Interviewer: How does a small protein grip a surface where greasy side chains lie among charged ones? Our target is a bacterial aminoacyl-tRNA deacylase.

Its sequence: MVKDIFSILADLSIQYQRINHVPVYTSEQARALVPKTDAASAKNLFLKDKKGKNHYLLVFDDLKMVDFDRLSGQVGSTRLSLASPRRLDAFLGVDPGAVSLLALVNDPDQKVQLLMDLDLWNEEFLQVHPLVNSATLVVAMEDIKRFLQAVGHKVSLVEIT

The starting minibinder: NEDEDDYELTKKDKKILEKWVRKEAKKNGISPKSAYGFLIYIEMLAMGFIADKKKKNGYPPDVREFLQ

A model of the two together, with the target as the first chain:
């Protein structure tokens, strides 16, 4: 059974605004359904290196596009590419439309390395999916940091241009 | 690894999907930049579709089968 993300947030005393909506599959669709806020919107890409031995979750500003060659250079990895839905399910337990940093709760052994857009890290509030694509949570970035500490994941900051 | 049930899109696959997404975005008045998230989503679904067909049939289909 997938861990109950809302119970985890409650145990950590993390406040959030919840917006329920029809299923969305892109951050652009979600932005149309979520009321305007100061909360940043993010894209989440589940990546692997060339041999598929290392996996990464990249969380970055949804208005940006990623150059995988530049990213691999910053990370010091071999060529990065999208990991398959099968790998996504195996490592993070979510479907393609529901990828978010909250899925790191399903990675207790830290097999997935979190890569965070520095610009996003400096925002005050973040929009995240609660492991389903039919809801969006607005969460203070300070509480995202507490969540990441609680689930034991280190953050590697990257520049996405 | 033992990823015989997995499939990584080739450069050719990606070009075909990118061209299709760009054409669909244009039909709906959506800029290519705004379609970036949709392309990512479509690539992930295509990987899953091809992997499933490869498992059933013993070889990967042409990615255009996914786009039908």
């Amino acid at each position: 059974m997938v861990k109950d993300i809302f119970s985890i947030l409650a145990d950590l005393s993390i406040q959030y605004q919840r917006i329920n909506h029809v299923p969305v599959y892109t951050s652009e669709q979600a932005r149309a359904l979520v009321p305007k806020t100061d909360a940043a919107s993010a894209k989440n890409l589940f990546l692997k290196d060339k041999k598929g031995k290392n996996h990464y979750l990249l969380v970055f500003d949804d208005l940006k596009m990623v150059d995988f060659d530049r990213l691999s250079g910053q990370v010091g990895s071999t060529r990065l590419s999208l990991a398959s839905p099968r790998r996504l399910d195996a490592f993070l337990g979510v479907d393609p439309g529901a990828v978010s940093l909250l899925a790191l709760v399903n990675d207790p052994d830290q097999k997935v390395q979190l890569l965070m857009d520095l610009d996003l890290w400096n925002e005050e509030f973040l929009q995240v999916h609660p492991l389903v694509n039919s809801a969006t949570l607005v969460v203070a970035m300070e509480d995202i940091k507490r969540f990441l500490q609680a689930v034991g994941h280190k953050v590697s900051l990257v520049e996405i241009t | 690894n033992e990823d015989e049930d997995d499939y990584e899109l080739t450069k050719k696959d990606k070009k075909i999907l990118e061209k299709w997404v760009r054409k669909e975005a244009k039909k709906n008045g959506i800029s290519p930049k705004s379609a970036y998230g949709f392309l990512i989503y479509i690539e992930m679904l295509a990987m899953g579709f091809i992997a499933d067909k490869k498992k059933k049939n013993g070889y990967p289909p042409d990615v255009r089968e996914f786009l039908q």

Designer: It has to suit both kinds of chemistry. All structures and binding effects here are predictions and may be mistaken.

Interviewer: What about changing the binder's aspartate 6 to glutamate, lysine 14 to alanine and aspartate 52 to alanine?

Designer: Asp6 hydrogen-bonds to target Ser84 and pairs with Arg87; the others graze target Ser81 and Arg86. This design is expected to be a much weaker binder, with no reliable placement. Lengthening Asp6 may spoil its geometry, but three changes share the blame.

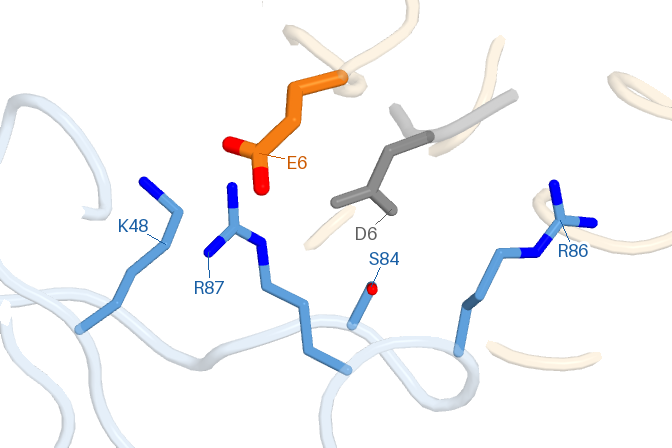
Aspartate 6 to glutamate near target Ser84, Arg86 and Arg87, overlaid on the earlier pose, with the old side chain gray, the new orange and target residues blue. Each close-up shows one of several predicted models, with close polar atoms joined by dashes; some don't hold up in repeat predictions, and the text doesn't count them.

Interviewer: And aspartate 5 to tyrosine?

Designer: Asp5 lies against target Arg86 and hydrogen-bonds to it through backbone. A far weaker binder is expected, without a dependable pose. Perhaps this loop accommodates a bulky ring poorly.

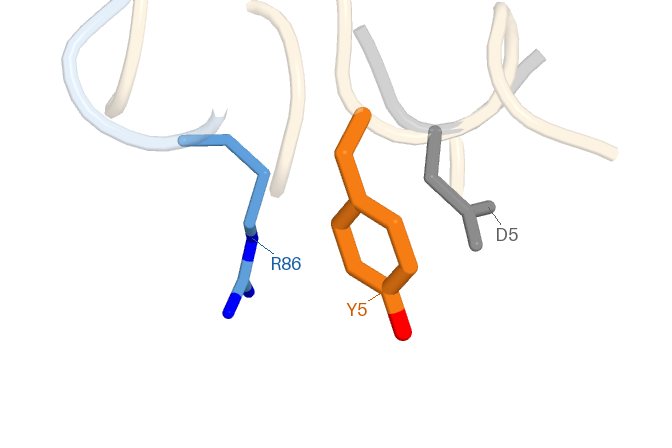
Aspartate 5 to tyrosine beside target Arg86.

Interviewer: Tyrosine 36 to tryptophan, isoleucine 40 to methionine and aspartate 52 to glutamate?

Designer: In the second helix, Tyr36 touches target Lys43, Phe60 and Met65 and hydrogen-bonds to Val66's backbone. Ile40 touches target Leu45 and Leu82; Asp52 skims Arg86. This is expected to be a stronger binder and becomes the best design so far.

Trp36 gives up the hydrogen bond but covers target Leu45, Phe60, Met65 and Val66, while Met40 also reaches Phe68. Glu52 makes no lasting contact. Elsewhere, binder Asp6 gains target Arg86 and Ser34 gains Glu28, while Glu8 loses Arg79 and Ser81. Fuller hydrophobic coverage plausibly explains the improvement, though no change is isolated.

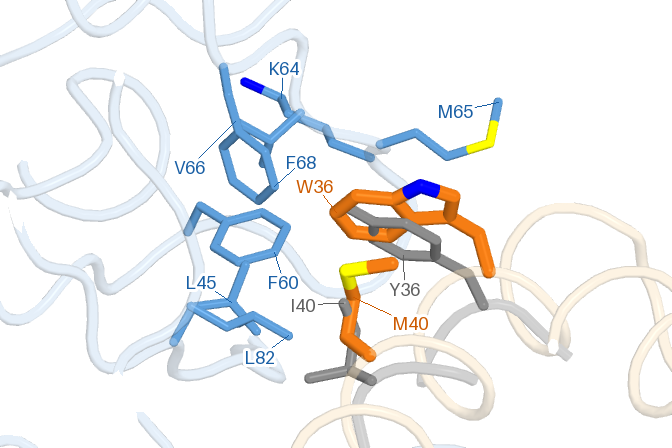
Tyrosine 36 to tryptophan and isoleucine 40 to methionine among target Leu45, Phe60, Met65, Val66, Phe68 and Leu82.

Interviewer: From there, tryptophan 36 to arginine, methionine 40 to glutamine and methionine 44 to leucine?

Designer: The first two cover that greasy patch, and Met44 touches target Pro85, Leu88 and Pro96. We expect a much weaker binder, and no convincing pose emerges. Burying charged and polar groups against hydrocarbon is probably costly.

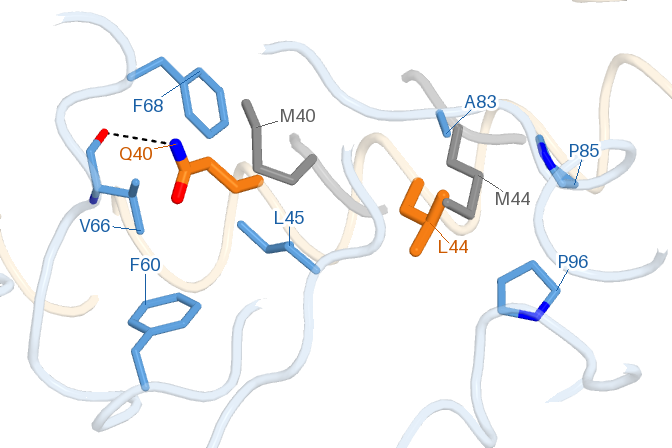
Methionine 44 to leucine and methionine 40 to glutamine near target Leu45, Phe68, Pro85 and Pro96.

Interviewer: Isoleucine 30 to methionine, lysine 33 to histidine and tyrosine 59 to lysine?

Designer: Ile30 touches target Glu28, Lys33 rests on Leu63 and hydrogen-bonds to its backbone, and Tyr59 has no stable contact. Together these are expected to give a stronger binder, now the best design so far. His33 still touches target Leu63; Met30 and Lys59 hold nothing steadily. The contacts don't explain the gain.

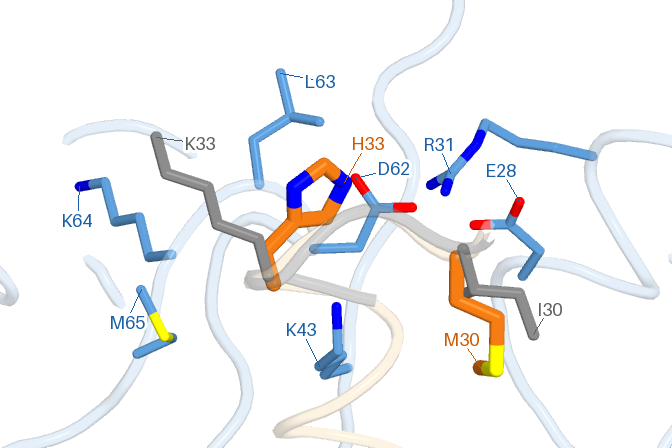
Lysine 33 to histidine and isoleucine 30 to methionine near target Glu28 and Leu63.

Interviewer: Proline 32, phenylalanine 38 and leucine 45, each to methionine?

Designer: They respectively brush target Met65, lean on Thr26 and touch Pro96. Predicted binding is about the same, so none is kept. Met32 packs more closely, Met38 less so, and Met45 retains its contact; the effects may cancel.

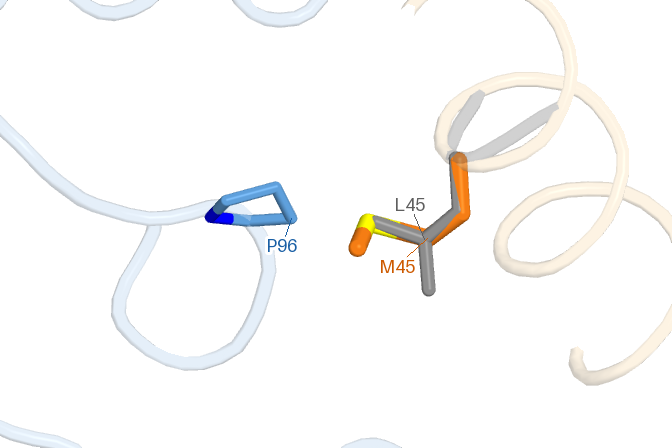
Leucine 45 to methionine beside target Pro96.

Interviewer: Glutamate 8 to lysine, tyrosine 41 to phenylalanine and leucine 45 to tyrosine?

Designer: Glu8 forms a salt bridge with target Lys48, Tyr41 touches Tyr25 and Pro96, and binder Leu45 also meets Pro96. The result is expected to be a far weaker binder. Both rings keep those contacts, but Lys8 loses the bridge and approaches target Arg79, making repulsion a likely contributor.

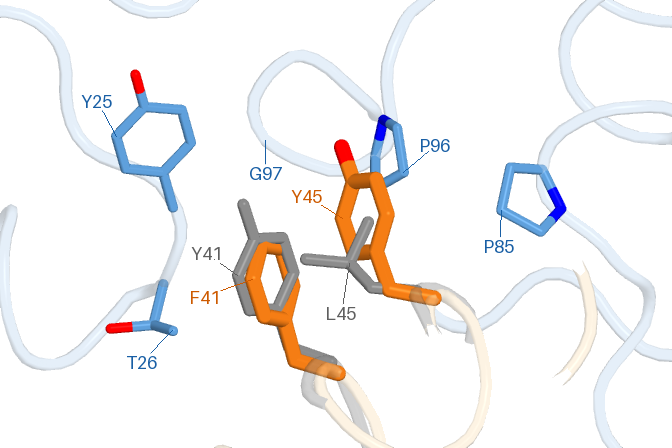
Tyrosine 41 to phenylalanine and leucine 45 to tyrosine near target Tyr25 and Pro96.

Interviewer: Methionine 40 to phenylalanine, tyrosine 41 to valine and leucine 45 to tryptophan?

Designer: Met40 sits against target Leu45, Phe68 and Leu82; the other two share Pro96, with Tyr41 also on Tyr25. Again, a much weaker binder is expected. Phe40 keeps its partners and Trp45 adds target Asp95, but Val41 loses Pro96 and scarcely reaches Tyr25. Losing that ring may outweigh the added packing, though crowding is also possible.

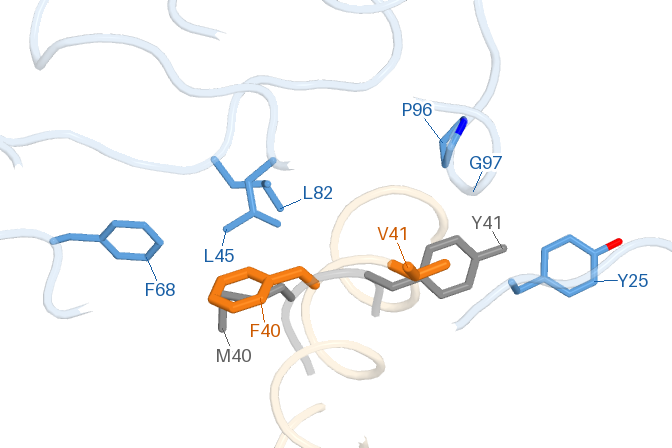
Methionine 40 to phenylalanine and tyrosine 41 to valine near target Tyr25, Phe68, Leu82 and Pro96.

Interviewer: What does tyrosine 41 to phenylalanine do alone?

Designer: Tyr41 spans target Tyr25 and Pro96. The design is expected to be an equally good binder, roughly, and isn't adopted. Phe41 keeps both contacts, suggesting the hydroxyl is dispensable.

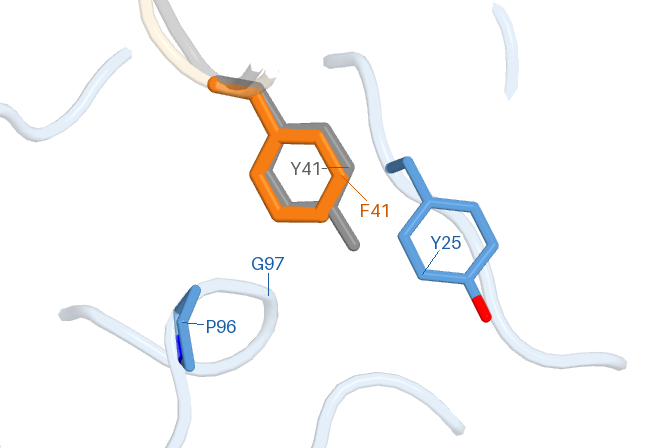
Tyrosine 41 to phenylalanine near target Tyr25, Pro96 and Gly97.

Interviewer: Aspartate 5 to glutamine?

Designer: Asp5 rests on target Arg86. This one is expected to be a stronger binder and takes over as the best design so far. Gln5 touches the same arginine. Its flexible, neutral side chain may fit better than aspartate or the bulky tyrosine, but the contacts don't settle why.

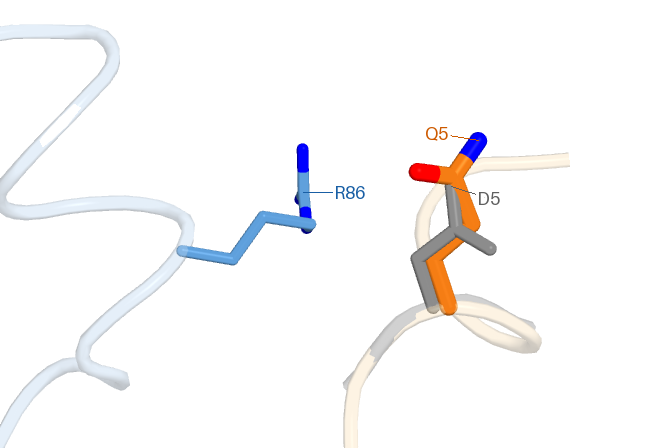
Aspartate 5 to glutamine beside target Arg86.

Interviewer: Then glutamine 5 to tyrosine, serine 34 to glutamate and tyrosine 41 to phenylalanine?

Designer: Gln5 touches target Arg86, Ser34 touches Glu28, and Tyr41 touches Tyr25 and Pro96. A weaker binder is expected, although all those contacts persist. Since Phe41 alone made little difference, suspicion falls on Tyr5's bulk or on Glu34 meeting another acid.

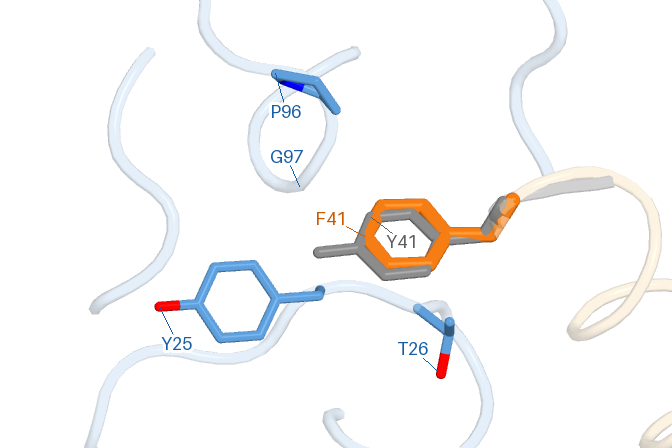
Tyrosine 41 to phenylalanine near target Tyr25, Thr26 and Pro96.

Interviewer: Glutamine 5 to tyrosine and serine 34 to glutamate, with glutamate 8 to glutamine?

Designer: The originals contact target Arg86, Glu28 and Lys48, respectively. This combination is expected to be a much weaker binder and has no trustworthy pose. Removing Glu8's charge may compound the other changes.

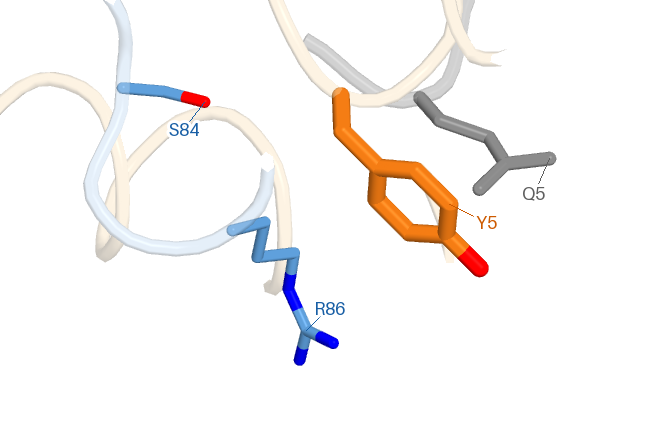
Glutamine 5 to tyrosine near target Ser84 and Arg86.

Interviewer: And glutamate 8 to glutamine by itself?

Designer: Glu8 pairs with target Lys48. Even alone, the change is expected to make a far weaker binder, with uncertain placement. Glutamine is similar in size but neutral, so the negative charge appears essential, consistent with the lysine design.

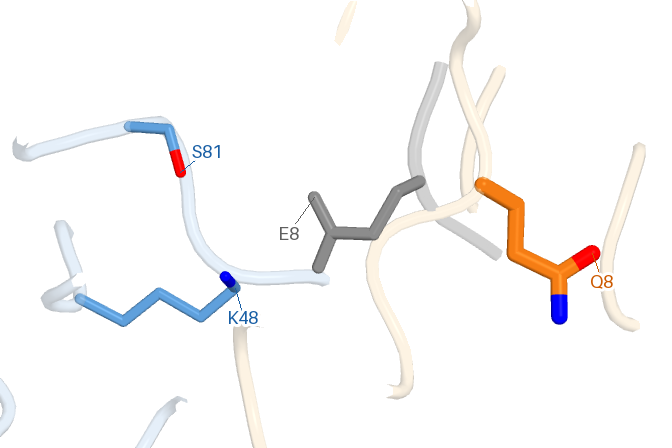
Glutamate 8 to glutamine near target Lys48 and Ser81, overlaid on the earlier pose.

Interviewer: Phenylalanine 38 to tyrosine?

Designer: Phe38 now only grazes target Thr26. The design is expected to be neither a stronger nor a weaker binder, so Phe38 stays. Tyr38 packs against Thr26, but that contact apparently adds little.

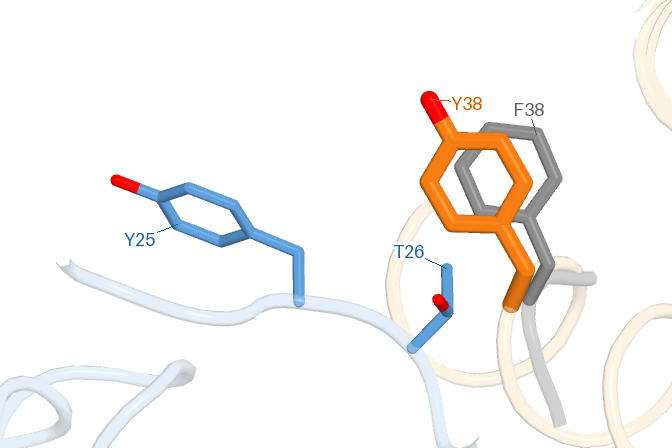
Phenylalanine 38 to tyrosine near target Tyr25 and Thr26.

Interviewer: Serine 34 to arginine?

Designer: Ser34 sits against target Glu28. We expect a much weaker binder, lacking a settled pose despite the opposite charges. Glutamate here also appeared in poorer designs, so space may matter more than charge.

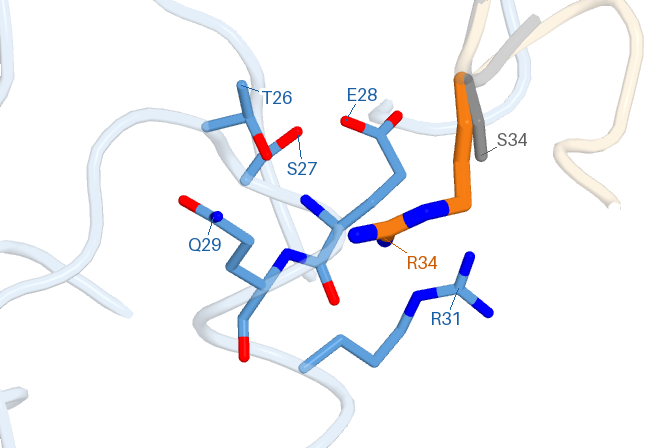
Serine 34 to arginine near target Glu28 and Arg31, overlaid on the earlier pose.

Interviewer: Serine 34 to arginine with tyrosine 41 to isoleucine and glycine 48 to phenylalanine?

Designer: Ser34 meets target Glu28, Tyr41 covers Tyr25 and Pro96, and Gly48 barely reaches Pro85. This too is expected to be a far weaker binder, with no credible pose. Arg34 alone could account for that, so the others can't be judged.

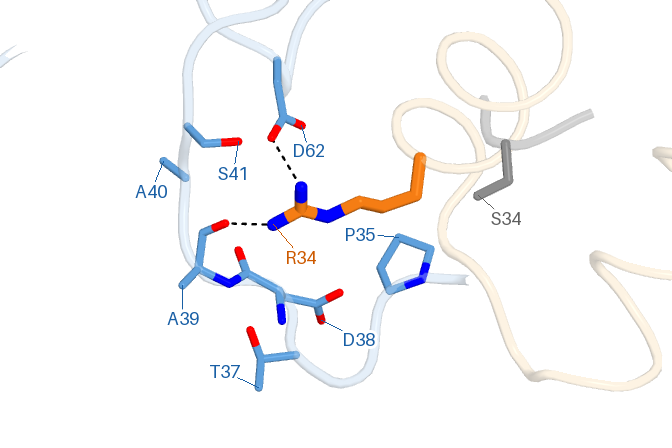
Serine 34 to arginine, drawn with target Thr37, Asp38, Ser41 and Asp62.

Interviewer: Which design is best overall?

Designer: The one carrying Gln5, Met30, His33, Trp36, Met40, Glu52 and Lys59. It is expected to be a much stronger binder than the start, with a confidently modelled interface.

Its sequence: NEDEQDYELTKKDKKILEKWVRKEAKKNGMSPHSAWGFLMYIEMLAMGFIAEKKKKNGKPPDVREFLQ

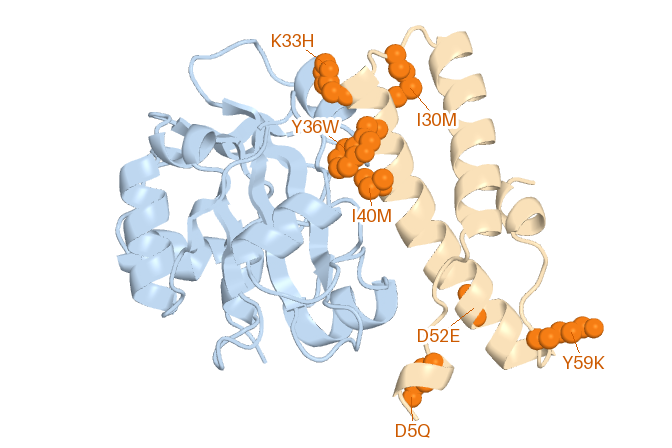
The final complex, target pale blue and binder pale orange, with side chains that differ from the start as orange spheres.

Interviewer: So what does this target want?

Designer: The predictions favor a hydrophobic helix face: Trp36 and Met40 over the patch around target Leu45, Phe60 and Phe68, Met44 and Met47 toward Pro85 and Leu82, and an aromatic ring at binder position 41 against target Tyr25 and Pro96. In the binder's loop, they favor Glu8 paired with target Lys48, Asp6 with Arg86 and Arg87, and glutamine at position 5. They argue against neutralizing or reversing Glu8, putting tyrosine at 5, replacing Ser34 with long charged side chains and, less certainly, placing polar groups on the greasy patch.